# Minibinder variants against an Xre/MbcA/ParS-like antitoxin

The target is a bacterial antitoxin Xre/MbcA/ParS-like toxin-binding domain-containing protein.

Target sequence: MASAVATIIDGLRQRGGLKGTDVANIATVSPATVSRWMSGTSFPHPKTQLLISDLRYVVDRLAELYNPEETRVWLYSKHRLLNGERAIDLIHSGRADEVLAVIESLDEGSYT

Starting minibinder: SNLSPQERRRLEFRRLVGLELIRKFANGEERIVDGEPIDQEDADALARVLGSIPSVPSEIADEFARTVRAYAAGEVSLEELAPVARKFIAAL

Predicted structure:
Amino acid sequence: MASAVATIIDGLRQRGGLKGTDVANIATVSPATVSRWMSGTSFPHPKTQLLISDLRYVVDRLAELYNPEETRVWLYSKHRLLNGERAIDLIHSGRADEVLAVIESLDEGSYT
Amino acid sequence: SNLSPQERRRLEFRRLVGLELIRKFANGEERIVDGEPIDQEDADALARVLGSIPSVPSEIADEFARTVRAYAAGEVSLEELAPVARKFIAAL
Repeated sequence: MASAVATIIDGLRQRGGLKGTDVANIATVSPATVSRWMSGTSFPHPKTQLLISDLRYVVDRLAELYNPEETRVWLYSKHRLLNGERAIDLIHSGRADEVLAVIESLDEGSYT
Repeated sequence: SNLSPQERRRLEFRRLVGLELIRKFANGEERIVDGEPIDQEDADALARVLGSIPSVPSEIADEFARTVRAYAAGEVSLEELAPVARKFIAAL
């Protein structure tokens, strides 16, 4: 049985093109630590689980607009609507709400 | 009525991972999360996410919040936290 965090991380790969090394970088842990989460031999701290769940939700929202490769590029790109910052950096800093607000503005744009 | 559908989905992701951890506490599992004890930030996050579940009476959620914070502070043992976690799960 896959853990909840392993299931969330698998979705990050499939929907957002994010590998375990991306998760490790965003969560500030080693790739070996992520591998242990995936195999079920360790369990992440609650604060890390919440960060990963926020990342998954951002990816799910972007998947409504983009394919996995495009989603990964969007996350790693600087955006004027994010004041020149990258979404991955904001998510790392606990600022996923700002990323989601921008995604919602793209989805709700009057030009659509 | 207080949350958009998108906000509810985000909370569902958070709830899913929080419930997995509280079940470990309820089962008395002795292994430290990720090889290290949870800290106060962890306890606060867990208390906040699980305390938002409307089916759980506030007094049960408050008891869990106090106990998990005390556990993170080293003031109570996992043996003391486990029955509080089980009471929370029974209220779901």

Nothing here is measured: the structures and binding effects are all computational predictions.

## Candidate 1: p.Asp34Ile

The predicted effect of p.Asp34Ile on affinity is detrimental, so the starting design remains the parent. The mutation replaces a carboxylate in a binder loop with a branched hydrocarbon. That may remove a useful polar group, but neither version can be placed reliably on the target.

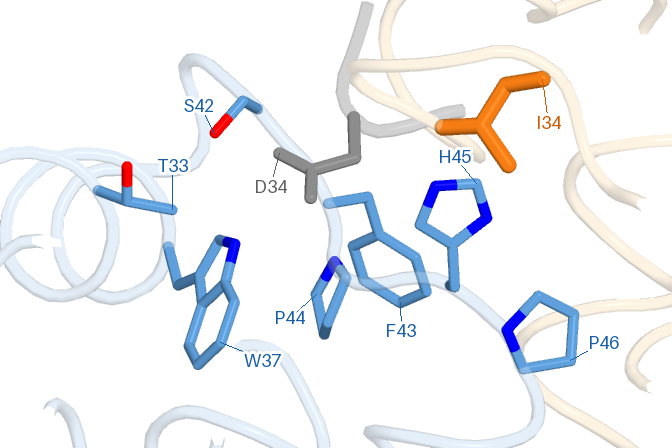
p.Asp34Ile, with the old side chain in gray, the new one in orange and target residues, including Trp37, Ser42 and His45, in blue. In every panel, a dashed line is a polar contact in that particular model; some don't hold up in repeat predictions, and the text doesn't count them.

## Candidate 2: p.Val49Ile

With p.Val49Ile, the binder is expected to hold the target about as tightly as the parent, which stays. The side chain in binder helix 2 grows by one carbon, and the binding geometry remains uncertain.

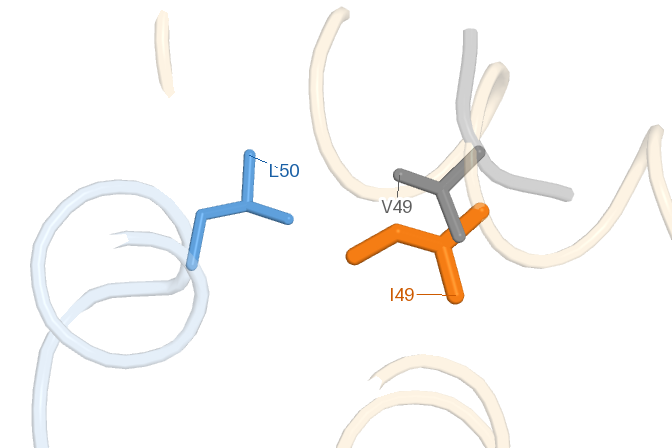
p.Val49Ile with target Leu50.

## Candidate 3: p.Val17Ser

Variant p.Val17Ser has a computed affinity similar to the parent's and is not kept. A hydrophobic residue in binder helix 1 becomes small and polar, but neither complex is defined well enough to compare contacts.

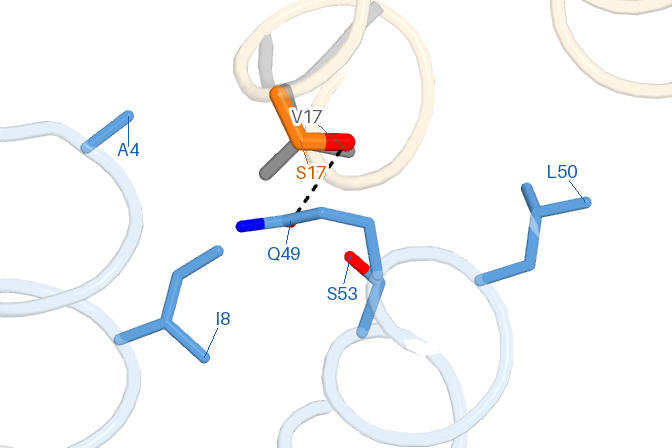
p.Val17Ser with target Ala4, Ile8, Gln49, Leu50 and Ser53.

## Candidate 4: p.Glu36Asp

For p.Glu36Asp, no effect on affinity is expected, and the parent stays. The shorter acid in the binder loop only grazes target His45, which seems too little to matter.

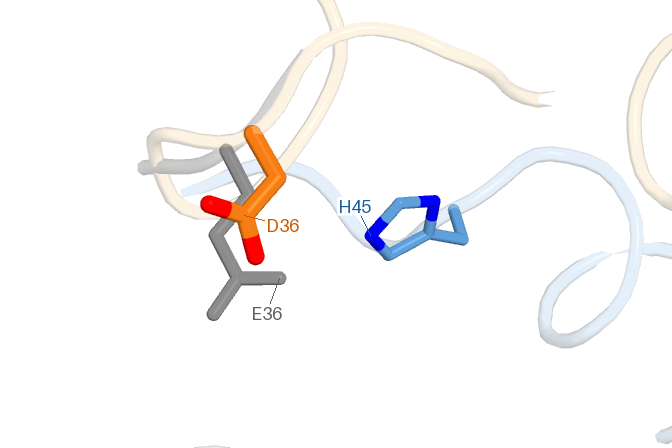
p.Glu36Asp with target His45.

## Candidate 5: p.Arg9Tyr

Next is p.Arg9Tyr, which gives a far tighter predicted binder and becomes the parent. Where the arginine version has no dependable placement, Tyr9 on binder helix 1 lies against target Arg56 and Tyr57 and hydrogen bonds to Asp60.

Tyrosine plausibly suits this mixed patch because it offers a ring for packing and a hydroxyl for the acid. It also avoids putting another positive charge beside target Arg56.

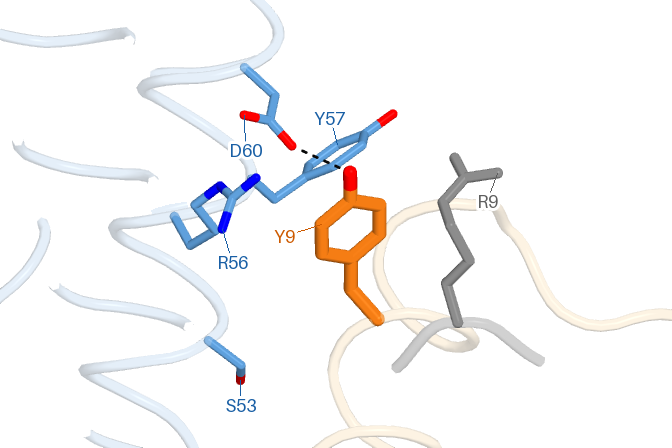
p.Arg9Tyr with target Arg56, Tyr57 and Asp60.

## Candidate 6: p.Leu21Met

Variant p.Leu21Met has much higher predicted affinity than the parent and is carried forward. Both side chains reach from binder helix 1 to target Phe43, but the backbone of binder Ile32 now gains a hydrogen bond to target Ser42. My reading is that unbranched, flexible methionine fits the ring more comfortably and lets the binder loop settle.

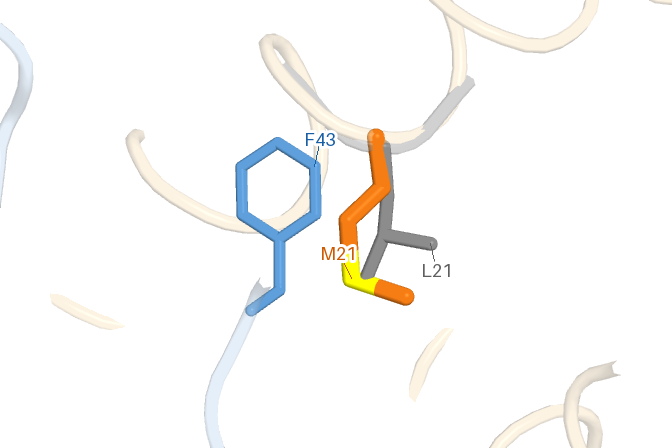
p.Leu21Met with target Phe43.

## Candidate 7: p.Met21Trp

The modelled effect of p.Met21Trp on affinity is strongly detrimental, so Met21 stays. Tryptophan keeps the contact with target Phe43 and adds Pro46 and Gln49. Elsewhere, however, binder Pro5 leaves target Tyr57, binder Lys24 loses its hydrogen bond to the target Gly40 backbone, and binder Ile32 loses its bond to target Ser42. The bulky indole probably gains local contacts by shifting the rest of the binder.

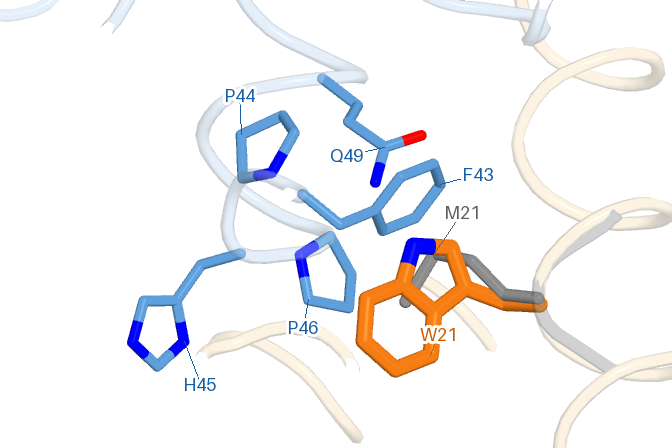
p.Met21Trp with target Phe43, Pro46 and Gln49.

## Candidate 8: p.Tyr9Trp

With p.Tyr9Trp, the binder is predicted to bind more loosely than the parent, and Tyr9 is retained. The indole still meets target Arg56 and Tyr57 and also reaches Ile8 and Ser53, but it hydrogen bonds to the Ser53 backbone instead of Asp60.

Binder Asp34 and Asp42 gain contacts, while Pro5, Leu16 and Ile32 lose some. The likely cost is the missing bond to target Asp60, the rearrangement, or both.

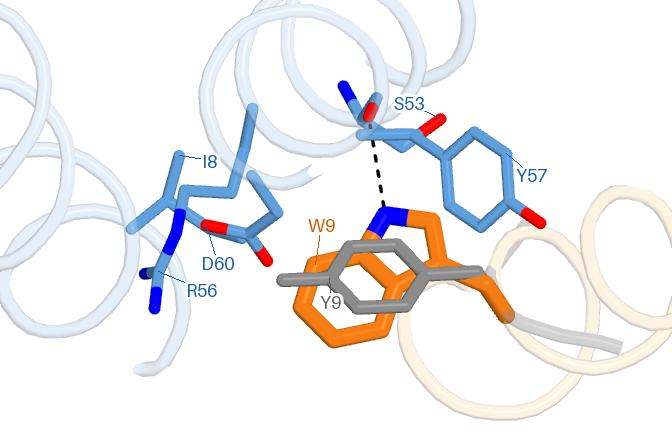
p.Tyr9Trp with target Ile8, Ser53, Arg56, Tyr57 and Asp60.

## Candidate 9: p.Glu20Gly

Variant p.Glu20Gly has far lower computed affinity than the parent and is dropped. Glu20 on binder helix 1 rests against target Ser3 and Phe43 and hydrogen bonds to the Ala4 backbone. With glycine, the binder no longer has a clear binding mode. Losing that anchor may be compounded by glycine's tendency to destabilize helices.

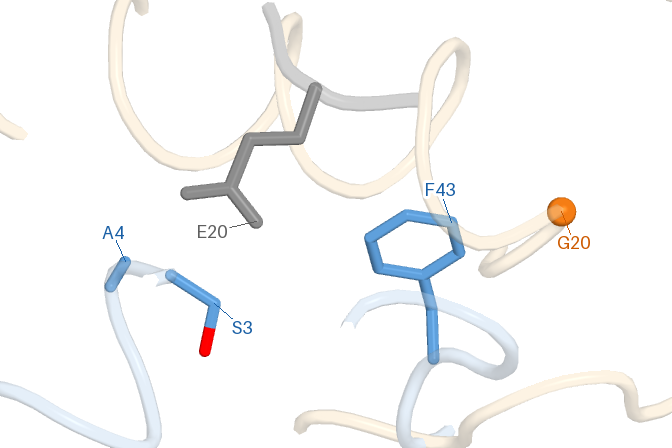
p.Glu20Gly with target Ser3, Ala4 and Phe43.

## Candidate 10: p.Arg31Val

The predicted effect of p.Arg31Val on affinity is beneficial, making this the new parent. Arg31 in the binder loop has no lasting target contact, whereas valine sits against target Phe43.

Binder Asp34 gains a backbone-to-backbone hydrogen bond with that phenylalanine, and binder Ile32 shifts its packing from target Phe43 to Ser42. Binder Gln6 also gains packing against target Asp54, although binder Leu16 leaves target Ala4. A compact hydrophobe appears to help seat the loop.

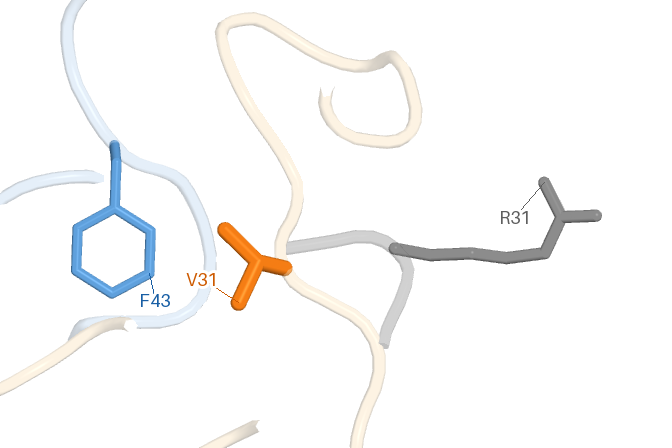
p.Arg31Val with target Phe43.

## Candidate 11: p.Leu92Ile

Next is p.Leu92Ile, expected to bind about as tightly as the parent, which stays. Neither isomer at the binder's C-terminus consistently touches the target. Binder Asp34 loses a hydrogen bond to target Trp37 at no evident cost.

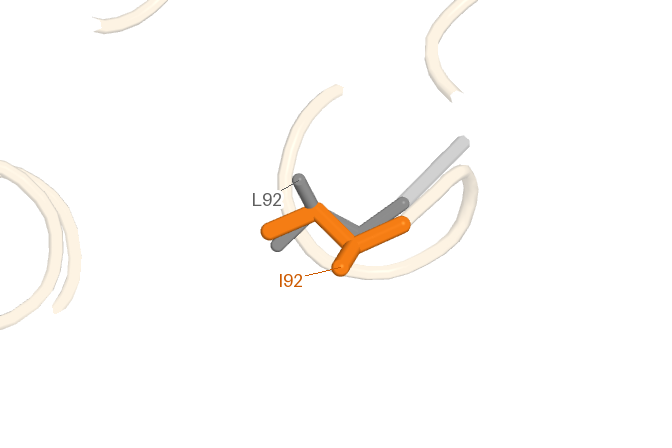
p.Leu92Ile, with no target residue near enough to draw.

## Candidate 12: p.Phe13His

Variant p.Phe13His has lower predicted affinity than the parent, so Phe13 stays. From binder helix 1, phenylalanine nestles among target Ala4, Val5, Ile8, Gln49, Ile52 and Ser53. Histidine keeps only Ile8 and Ser53 while adding Arg56, and binder Gln6, Glu20 and Ile32 also lose contacts. The smaller, more polar ring presumably fills this largely hydrophobic pocket less well.

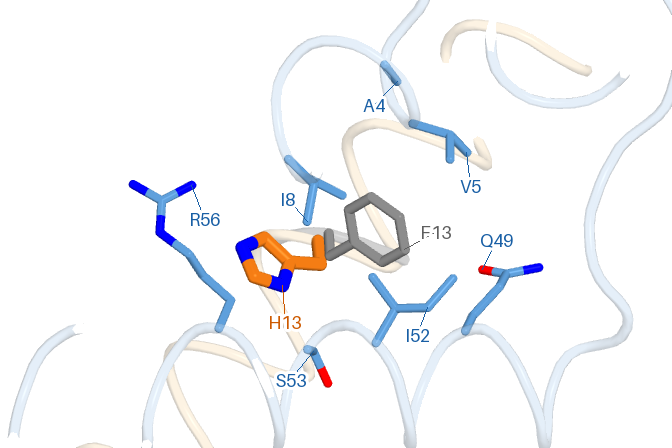
p.Phe13His with target residues including Ala4, Val5, Ile8, Ile52 and Ser53.

## Candidate 13: p.Gln6Arg

For p.Gln6Arg, no real change in affinity is expected, and it is not kept. Gln6 on binder helix 1 hydrogen bonds to target Asp54 and lies against Tyr57 and Leu100. Arginine makes a salt bridge to Asp54, keeps the other two partners and reaches Asp97. Any gain may be offset by hydrogen bonds lost from binder Asp34 and Asp42.

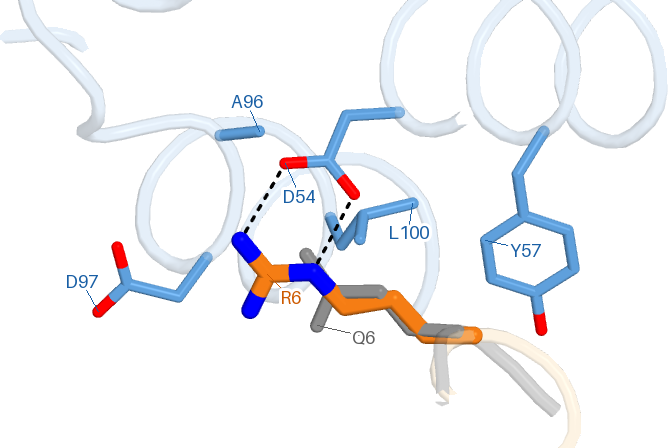
p.Gln6Arg with target Asp54, Tyr57, Asp97 and Leu100.

## Candidate 14: p.Met21Arg

With p.Met21Arg, modelled binding is looser than the parent's, and methionine is retained. Arginine still touches target Phe43, while binder Asp42 loses its hydrogen bond to target His45. The contacts explain little, but the cost of partly burying a charge could contribute.

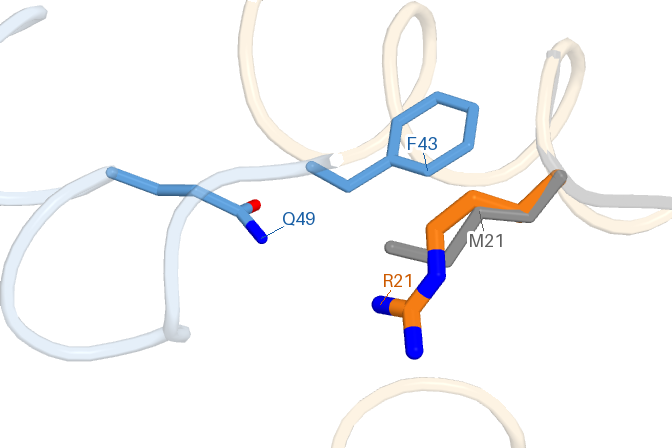
p.Met21Arg with target Phe43 and Gln49.

## Candidate 15: p.Arg10Gln

Variant p.Arg10Gln is similar to the parent in predicted affinity and is not adopted. Both residues on binder helix 1 contact target Leu50, and the salt bridge to target Asp54 becomes a hydrogen bond. A neutral donor seems sufficient, even with binder Asp42 coming away from target Pro46.

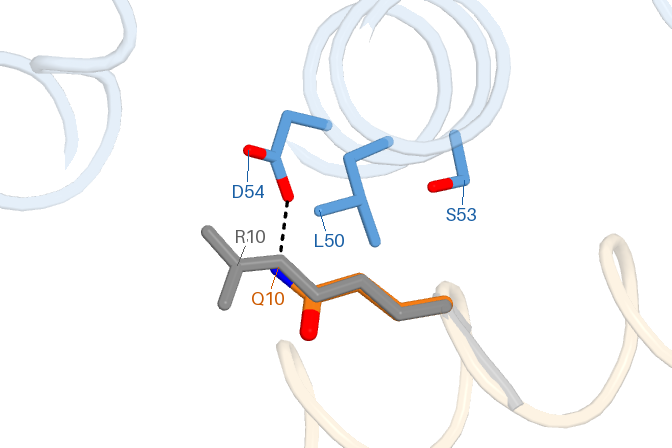
p.Arg10Gln with target Leu50, Ser53 and Asp54.

## Candidate 16: p.Pro5Trp

The expected effect of p.Pro5Trp on affinity is negligible, so the parent stands. Either ring, early in binder helix 1, leans on target Tyr57. The larger one finds no new partner, and binder Asp34 loses hydrogen bonds to target Trp37, Ser42 and His45.

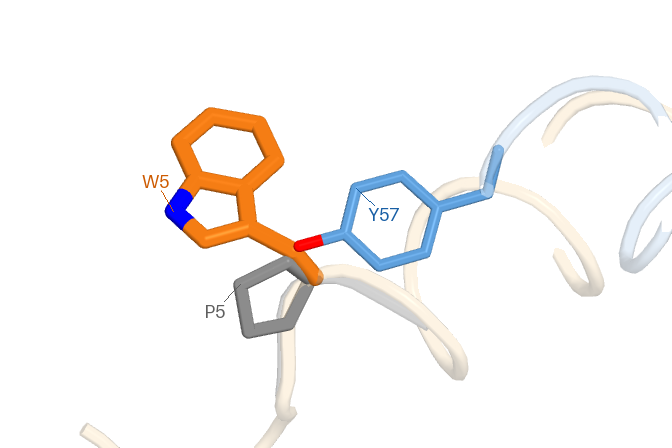
p.Pro5Trp with target Tyr57.

## Candidate 17: p.Glu20Val

Next is p.Glu20Val, which is predicted to bind far more loosely than the parent and is discarded. Valine keeps target Phe43 but gives up Ser3 and Ala4, including the hydrogen bond to the Ala4 backbone. Binder Asp34 and Asp42 lose hydrogen bonds too. Taken with the glycine result, this suggests that the position needs glutamate's reach and its ability to accept a hydrogen bond.

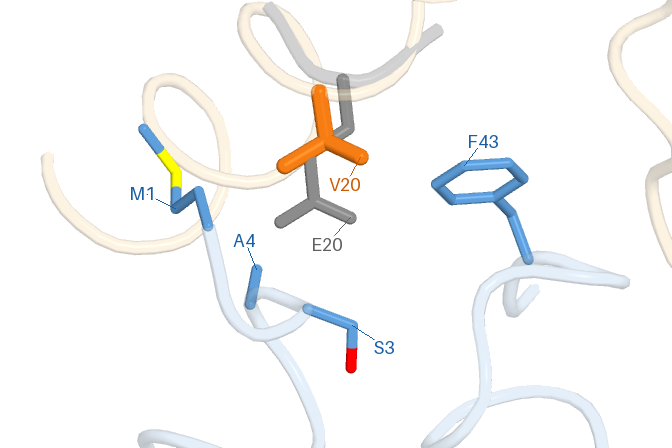
p.Glu20Val with target Met1, Ser3, Ala4 and Phe43.

## Candidate 18: p.Ile32Lys

Variant p.Ile32Lys has about the same computed affinity as the parent, which stays. Lysine loses isoleucine's contacts with target Ser42, and some binder contacts with target His45 and Pro46 also go. The backbone-to-backbone hydrogen bond with target Phe43 survives, which may explain why this loop position tolerates the swap.

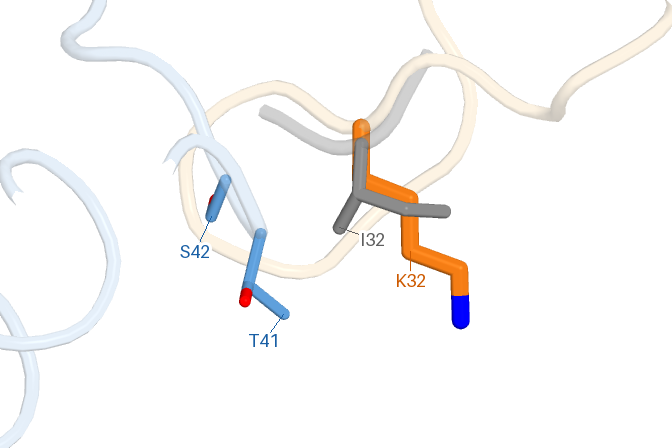
p.Ile32Lys with target Thr41 and Ser42.

## Candidate 19: p.Ile32Thr

For p.Ile32Thr, no net effect on affinity is predicted, and Ile32 stays. Threonine preserves the backbone bonds to target Ser42 and Phe43, and trades packing against Ser42 for hydrogen bonds to that serine and the Thr41 backbone. These may merely balance the contacts that binder Asp34 and Asp42 lose around target His45 and Pro46.

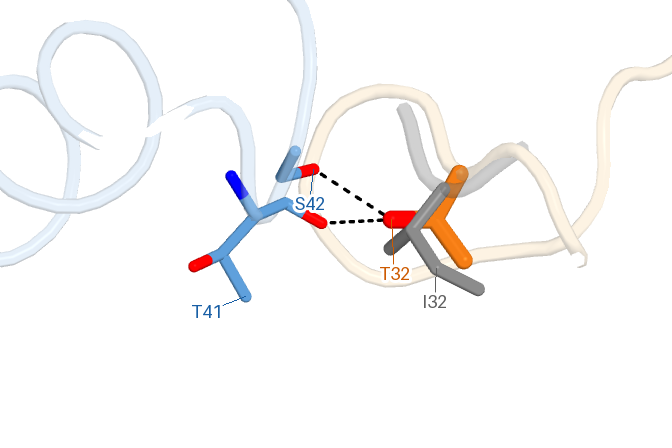
p.Ile32Thr with target Thr41 and Ser42.

## What this target wants from a binder

The best design is candidate 10, p.Arg9Tyr/p.Leu21Met/p.Arg31Val. It has a confidently modelled interface and is predicted to bind far better than the starting design.

Final sequence: SNLSPQERYRLEFRRLVGLEMIRKFANGEEVIVDGEPIDQEDADALARVLGSIPSVPSEIADEFARTVRAYAAGEVSLEELAPVARKFIAAL

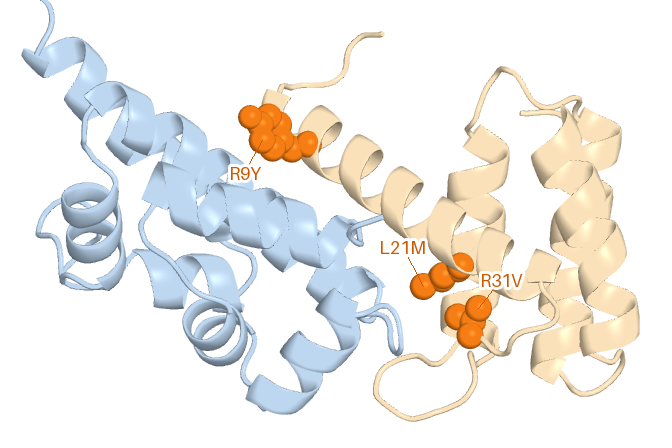
The whole complex, with the target in pale blue, the binder in pale orange and the side chains of p.Arg9Tyr/p.Leu21Met/p.Arg31Val as orange spheres.

The predictions favor an interface carried mainly by binder helix 1. Position 9 does best with a ring whose hydroxyl reaches target Asp60, and position 13 with a nonpolar aromatic in the pocket around target Ile8 and Ile52. Position 20 calls for a long hydrogen bond acceptor that reaches the target Ala4 backbone.

Around target Phe43, they favor flexible, uncharged methionine at binder position 21 and a compact hydrophobe at 31, with the binder loop pairing backbone to backbone through residues 32 and 34. Binder Asp34, which hydrogen bonds to target Trp37 and His45 in the final model, looks worth keeping, although it is varied only in the uncertain starting complex.

Binder positions 5, 6, 10 and 32 touch the target but tolerate the mutations tried. The predictions argue against tryptophan at 9 or 21, arginine at 21, histidine at 13 and a short side chain at 20. Extra local contacts are no guarantee of higher predicted affinity, so check what each mutation does to the rest of the interface.